Student: The target is KhpA, an RNA-binding protein from Lentisphaera, possibly just one domain of it: MLSFLKKLFGLESSNAGDFYPQPVGGDEDLVQLVKFMVVRMVDEPEAVQVRGENNDKGFQITVKCNQSDIGKIIGKAGKNIQALRALVSGAGVRGSRRVSVEIED

The starting design is a 67-residue minibinder: SDEEDLLIIYYLRNLINRRRDLIRRMEEEGFDEEIVEKARENRESLADLRRMIIDKVERERRRRARQ

Folding the sequences together gives this model.
Amino acid sequence: MLSFLKKLFGLESSNAGDFYPQPVGGDEDLVQLVKFMVVRMVDEPEAVQVRGENNDKGFQITVKCNQSDIGKIIGKAGKNIQALRALVSGAGVRGSRRVSVEIED
Amino acid sequence: SDEEDLLIIYYLRNLINRRRDLIRRMEEEGFDEEIVEKARENRESLADLRRMIIDKVERERRRRARQ
């Protein structure tokens, strides 16, 4: 987990001290980014499962967690899930591929 | 860990700042107001999420320090 964060921030570049946010490059990195955010949003982080799959509409990231935590991921007026979707949209724009985030009940 | 928490909070801050700059450019270039407002809403949602994470991380740190 920490090494992917360092990659995301450019901390593992050959230039020492180079630090700024980068778009994530691959589908697995997007999945880990979402999991990293969600475990910090919920009360039962050990129950969080995040997976990605390709379908005919693009790349779908699915989040599973305890029922009691679903509301924390959605947030008041849906603002948290909106933020997660905005995060992955910006990170996965390369290749004009659609990336979505859904919660599995 | 504490380092991972700081990196996420830092990542979100920088992403939110870049979104502010993007929105400013969209306004200067005369983008459709509906598109600009959606970008503003998305930025606000990211800022609210960041604040929630900071609050949760700080509460957890204070709880551990009392033990």
């Amino acid at each position: 987990m920490l090494s992917f964060l360092k990659k995301l921030f450019g901390l593992e570049s050959s230039n020492a001290g180079d630090f700024y946010p980068q778009p994530v490059g691959g589908d697995e990195d997007l999945v880990q980014l979402v999991k990293f955010m969600v475990v910090r949003m919920v009360d039962e982080p050990e129950a969080v499962q995040v997976r990605g799959e390709n379908n005919d509409k693009g790349f779908q990231i699915t989040v599973k967690c305890n029922q009691s935590d679903i509301g924390k991921i959605i947030g008041k007026a849906g603002k948290n899930i909106q933020a997660l979707r905005a995060l992955v949209s910006g990170a996965g724009v390369r290749g004009s591929r659609r990336v979505s985030v859904e919660i599995e009940d | 860990s504490d380092e991972e928490d700081l990196l996420i909070i830092y990542y979100l801050r920088n992403l939110i700042n870049r979104r502010r700059d993007l929105i400013r450019r969209m306004e200067e270039e005369g983008f459709d107001e509906e598109i600009v407002e959606k970008a503003r809403e998305n930025r606000e949602s990211l800022a609210d999420l960041r604040r929630m994470i900071i609050d949760k991380v700080e509460r957890e740190r204070r709880r551990r320090a009392r033990q």

How does it sit?

Tutor: All the structures and binding effects here are computed, not measured. The binder lays two helices against the target. On the first, Leu7, Ile8, Tyr11 and Leu12 cover a hydrophobic patch that includes the target's Leu5, Phe9, Phe36 and Met37, while Glu4 and Asp5 form salt bridges with its Arg40. The second runs past the target's Lys79, Gln82, Ala83, Ala86 and Leu87 and on to Met41. Each trial alters the best design so far, which we call the parent.

Student: Does swapping the binder's Arg19 to Trp strengthen or weaken the complex?

Tutor: It weakens the predicted complex greatly. Arg19, on the first helix, hydrogen-bonds to the backbone of the target's Ala86, and with Trp the binder has no reliable placement. A rigid ring probably cannot reach that backbone the way a long, flexible donor does.

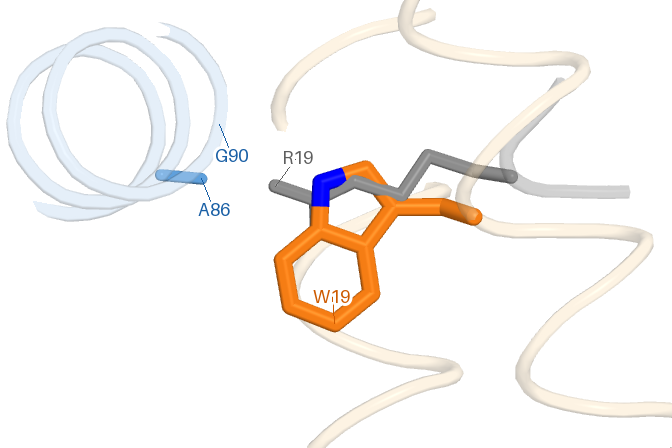
Arg19 to Trp near the target's Ala86 and Gly90, with the old side chain gray, the new one orange and target residues blue. Here and below, any dashes link polar atoms that lie close in one sampled model; the text goes by what most predictions agree on, which may be fewer bonds.

Student: What does Leu7 to Met do to binding?

Tutor: Nothing notable; predicted binding holds steady. Leu7 rests against the target's Leu5 and Phe9. Met keeps these and also reaches Leu2, Lys6 and Leu11, while the binder's Leu49 loses the target's Met37. Either hydrophobic side chain seems to serve, and the parent keeps Leu.

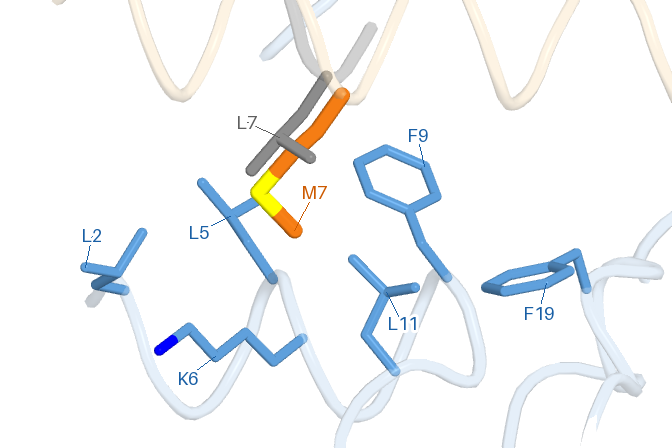
Leu7 to Met among the target's Leu2, Leu5, Lys6, Phe9, Leu11 and Phe19.

Student: Is the Arg18 to Glu variant a weaker or stronger partner?

Tutor: Neither, by the prediction. Both side chains only graze the target's Pro21 from the first helix, which may be why reversing the charge matters so little. Arg stays.

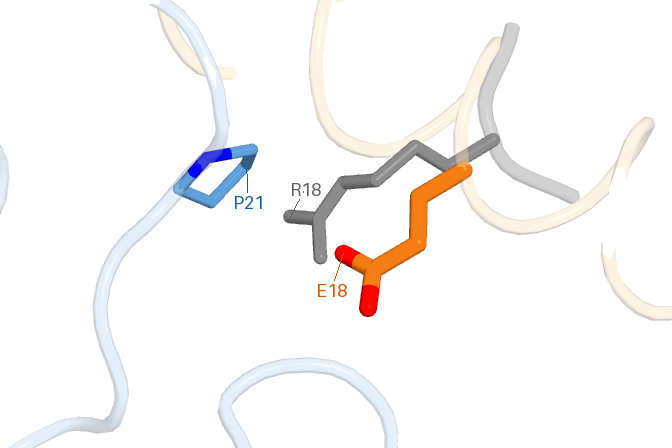
Arg18 to Glu beside the target's Pro21.

Student: Does Asn14 to Val make a better or a worse binder?

Tutor: A worse one, as modelled. Asn14 lies against Pro21, in a target loop, and with Val the binding arrangement becomes uncertain. Val branches close to the backbone and has no polar group; either could be a drawback here, but the contacts don't settle it.

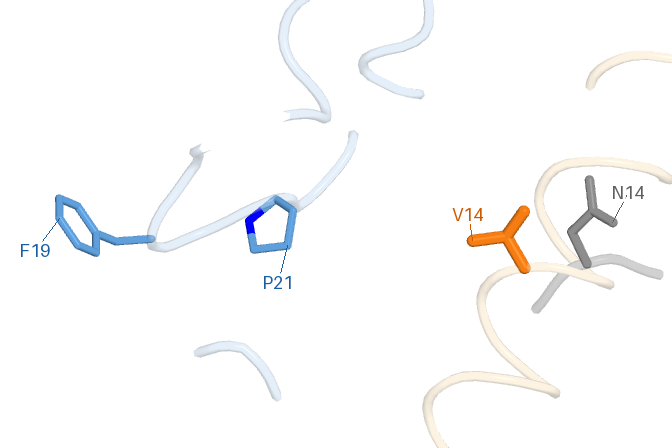
Asn14 to Val near the target's Phe19 and Pro21.

Student: Does Glu4 to Gln tend to improve or spoil binding?

Tutor: It is predicted to spoil it. Glu4 touches the target's Met1, Leu2, Leu5 and Phe36, hydrogen-bonds to the Leu2 backbone and forms a salt bridge with Arg40. The Gln variant finds no dependable fit. Since Gln is nearly the same shape but neutral, the missing charge is the likely cause.

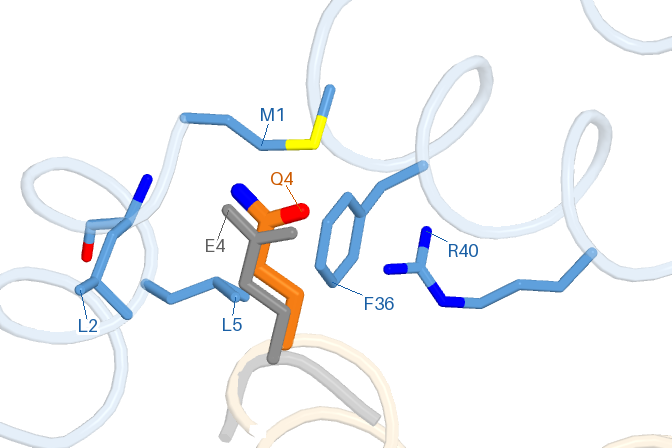
Glu4 to Gln, laid onto the parent's pose, with the target's Met1, Leu2, Leu5, Phe36 and Arg40.

Student: And Asp5 to Ser, does that strengthen the complex or weaken it?

Tutor: It weakens the computed complex. Asp5 also pairs with the target's Arg40, and with Ser it is unclear how the binder sits. A short, neutral hydroxyl is presumably a poor substitute for a carboxylate facing arginine.

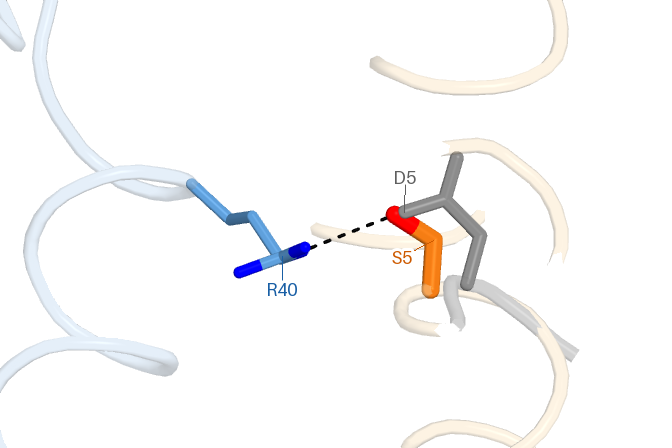
Asp5 to Ser opposite the target's Arg40.

Student: What does Arg19 to Val do?

Tutor: It sharply weakens predicted binding, and no trustworthy arrangement emerges. Val's side chain cannot donate the hydrogen bond to the target's Ala86 backbone. With a small replacement faring as poorly as bulky Trp, the loss of Arg's reach and bonding looks more important than crowding.

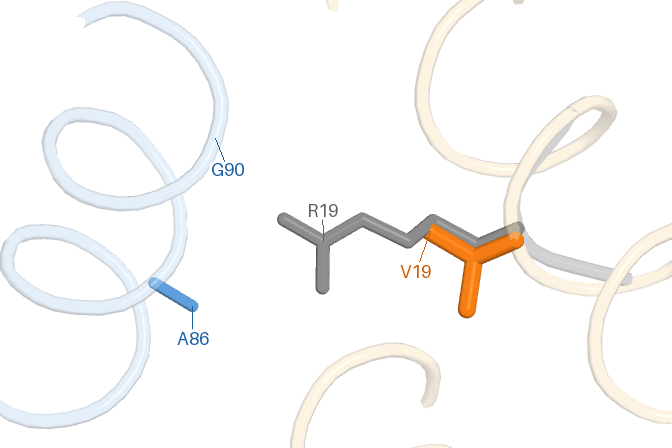
Arg19 to Val, laid onto the parent's pose, near the target's Ala86 and Gly90.

Student: Is the Asp5 to Gly variant a weaker or stronger partner?

Tutor: Much weaker, the prediction says. The salt bridge to the target's Arg40 cannot form, and the binder's placement is in doubt. Gly removes the charge as Ser does, and it may also loosen the start of the helix.

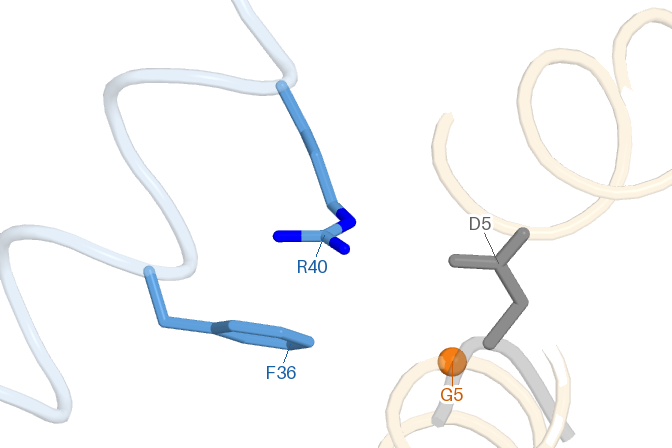
Asp5 to Gly near the target's Phe36 and Arg40.

Student: Does Ser45 to Ala give a better or a worse binder?

Tutor: A better one, as predicted. Ser45, on the second helix, sits against the target's Gln82 and Ala83 and hydrogen-bonds to Gln82. Ala gives up the bond but keeps the packing. Its methyl group may suit this close approach better, and Ala favors a helix more than Ser does. The Ala45 design becomes the parent.

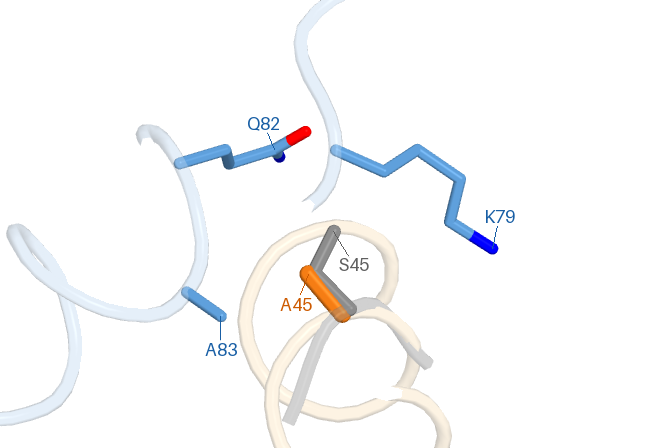
Ser45 to Ala against the target's Lys79, Gln82 and Ala83.

Student: Does taking Ala45 to Ile improve binding or spoil it?

Tutor: It is expected to spoil it badly. Where Ala nestles against the target's Gln82 and Ala83, Ile leaves the complex without a credible fit. The helices probably pass too closely for a large, branched side chain, though Ser and Ala both find room.

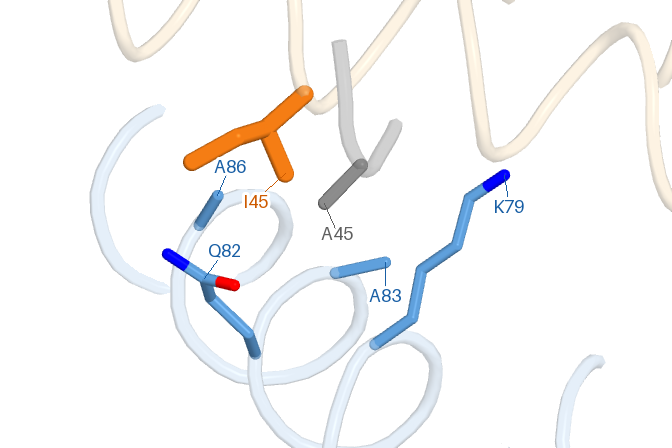
Ala45 to Ile beside the target's Lys79, Gln82, Ala83 and Ala86.

Student: Does Leu12 to Arg strengthen or weaken the complex?

Tutor: It weakens it severely in the prediction. Leu12 leans on the target's Met37, and the Arg variant cannot be placed with any assurance. The swap would push a charge into a hydrophobic patch, likely costing it the surrounding water with little in return.

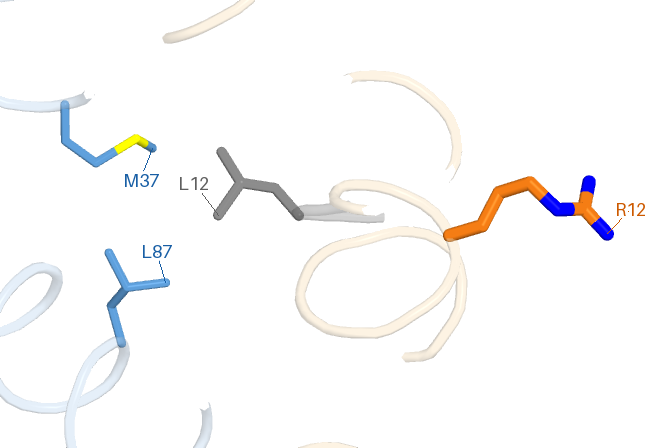
Leu12 to Arg, laid onto the parent's pose, near the target's Met37 and Leu87.

Student: What does Tyr10 to Phe do to binding?

Tutor: Little; modelled binding is about the same. Tyr10, on the first helix, contacts the target's Phe19. Phe keeps that and adds Phe9, while the binder's Glu3 slips off the target's Leu2. The hydroxyl appears dispensable, but removing it brings no clear gain, so Tyr stays.

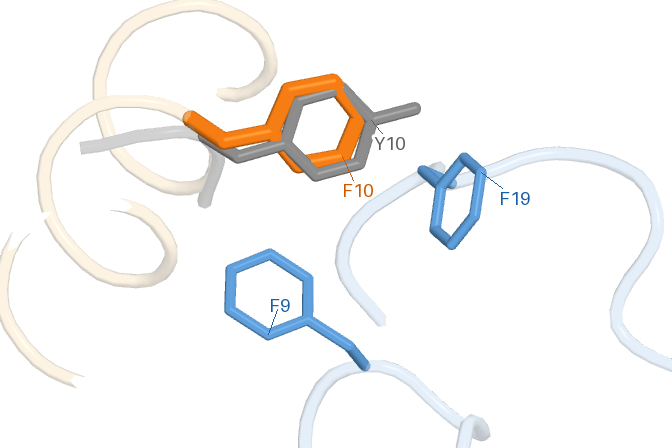
Tyr10 to Phe with the target's Phe9 and Phe19.

Student: Is the Ser1 to Trp variant a weaker or stronger partner?

Tutor: Weaker, it appears from the prediction. Ser1, at the binder's tip, just brushes the target's Arg40, and Trp finds no lasting partner. Elsewhere, the binder's Lys56 gains contact with the target's Met41, and its Arg18 loses a hydrogen bond that reaches the Pro21 backbone in this parent. These scattered shifts don't clearly explain the decline.

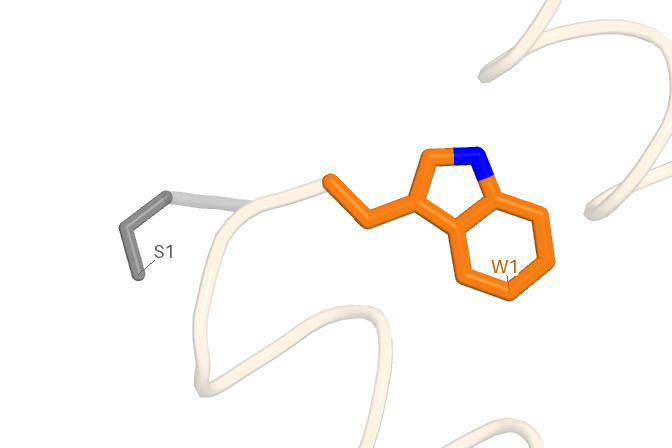
Ser1 to Trp, with the old binder laid onto the new pose and no target residue close enough to be drawn.

Student: Does Asn42 to Arg make the binder better or worse?

Tutor: Far worse, as computed. From the second helix, Asn42 hydrogen-bonds to the target's Gln82 and sits against Ala86. With Arg, no convincing arrangement is found. A compact amide seems to suit this spot, whereas Arg may crowd it and brings positive charge near the target's Arg85.

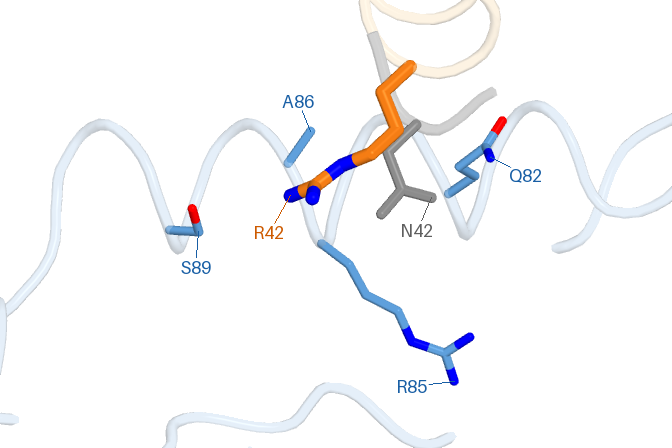
Asn42 to Arg among the target's Gln82, Arg85, Ala86 and Ser89.

Student: Does Asp48 to Val tend to improve or spoil binding?

Tutor: It tends to spoil it in the prediction. Asp48, further along that helix, forms a salt bridge with the target's Lys79, while Val makes no consistent contact. The binder's Tyr11 and Asn14 also lose the target's Leu33 and Pro21, respectively. The charge pair may help hold the whole binder in register.

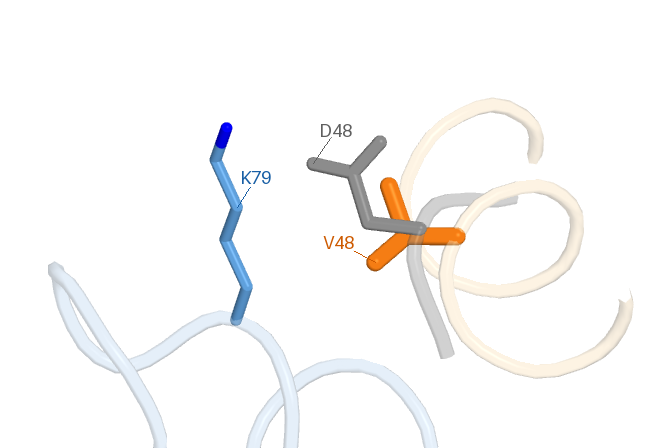
Asp48 to Val opposite the target's Lys79.

Student: With Ala45 in the parent, does Glu4 to Gln strengthen or weaken the complex?

Tutor: It again weakens the predicted complex. Here Glu4 touches the target's Leu2 and Leu5 and pairs with Arg40. Gln touches Leu5 and Phe36 but has no salt bridge. The binder's Glu3 also loses the target's Leu2, and Tyr11 loses Leu8 and Leu33. The same result in both parents supports a role for the negative charge.

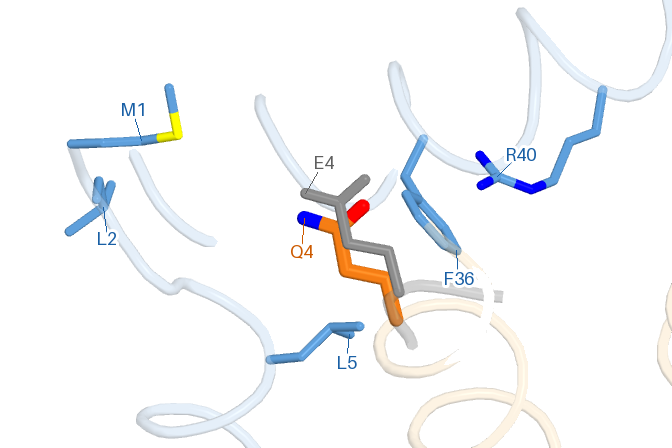
Glu4 to Gln with the target's Met1, Leu2, Leu5, Phe36 and Arg40.

Student: What does Ile8 to Ala do to binding?

Tutor: It greatly strengthens predicted binding. Ile8 presses on the target's Phe36 and Met37, and Ala still touches both. The binder's Tyr11 now reaches Met37 and Ile53 reaches Arg40, while Glu3 and Glu4 let go of the target's Leu2 and Leu5, respectively. Ile may prop the surfaces apart, with Ala letting the neighbors settle in. This design, with Ala8 and Ala45, becomes the parent.

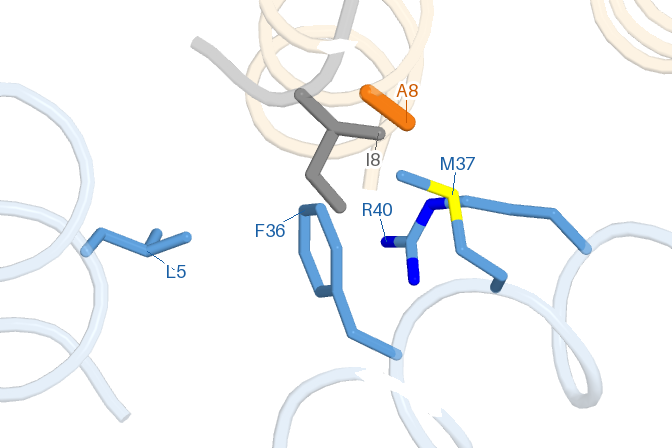
Ile8 to Ala facing the target's Leu5, Phe36, Met37 and Arg40.

Student: Is the Glu41 to Arg variant a weaker or stronger partner?

Tutor: Apparently neither, as modelled. Both side chains only skim the target's Gln82 from the edge of the second helix, so charge probably counts for little there. The binder's Leu22 picks up the target's Ala91 without evident benefit, and the parent keeps Glu.

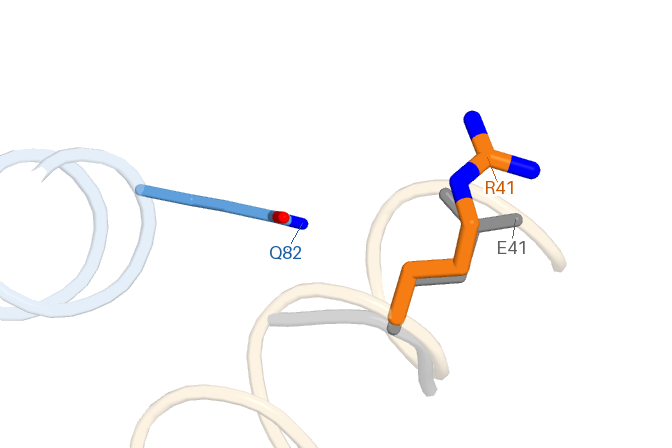
Glu41 to Arg beside the target's Gln82.

Student: Does Asp5 to Met make a better or a worse binder?

Tutor: A much worse one, by the prediction. Met cannot make Asp's salt bridge to the target's Arg40, and the binder's position becomes uncertain. Met is comfortable in helices, so lost charge is the most plausible explanation it shares with Ser and Gly.

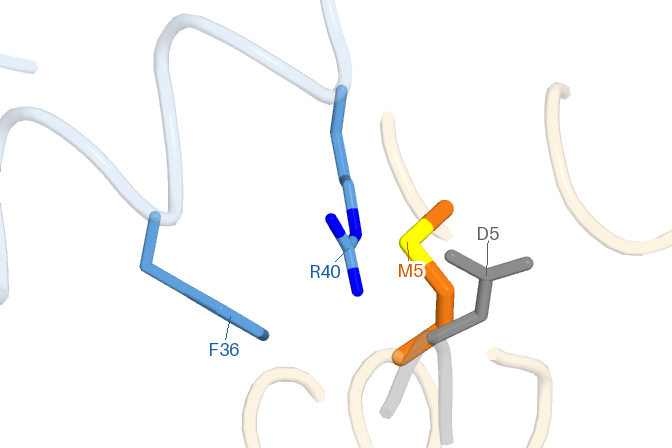
Asp5 to Met near the target's Phe36 and Arg40.

Student: Which design comes out best overall?

Tutor: The one carrying Ser45 to Ala and Ile8 to Ala. It is predicted to bind far better than the start, with a confidently modelled interface: SDEEDLLAIYYLRNLINRRRDLIRRMEEEGFDEEIVEKARENREALADLRRMIIDKVERERRRRARQ

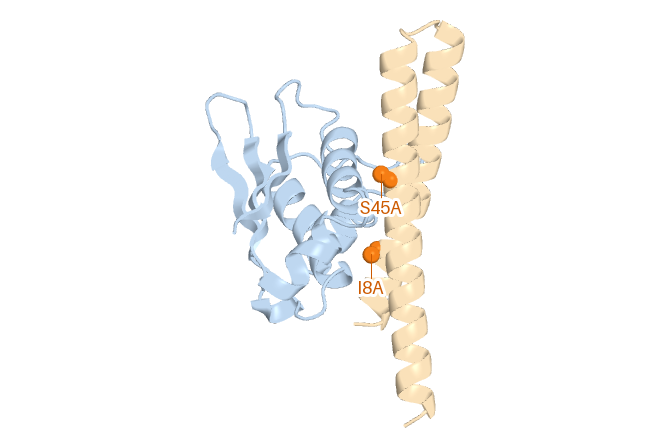
The whole final complex, with the target pale blue, the binder pale orange and the changed side chains, Ala8 and Ala45, as orange spheres.

Student: So what does this target want from a binder?

Tutor: The predictions favor a close hydrophobic fit bordered by specific polar partners. Ala suits binder position 8, facing the target's Phe36 and Met37, and position 45, facing Gln82 and Ala83. Around them, the binder's Leu7, Tyr11, Leu12, Leu46 and Leu49 cover hydrophobic surface, though Tyr11, Leu46 and Leu49 are untested by swaps. Position 7 accepts Leu or Met, and position 10 Tyr or Phe.

They also favor acidic side chains at binder positions 4 and 5 for the target's Arg40, and at 48 for its Lys79. Arg19 supplies a long donor to the target's Ala86 backbone, and Asn42 a compact amide for Gln82. Peripheral positions 18 and 41 tolerate either charge.

The changes they disfavor are neutralizing those acids, replacing Arg19 with a hydrophobic residue, putting Arg at 12 or 42, and introducing Val at 14 or Trp at 1. Above all, they argue against assuming that a larger side chain grips better: at both 8 and 45, Ala is predicted to bind far better than Ile.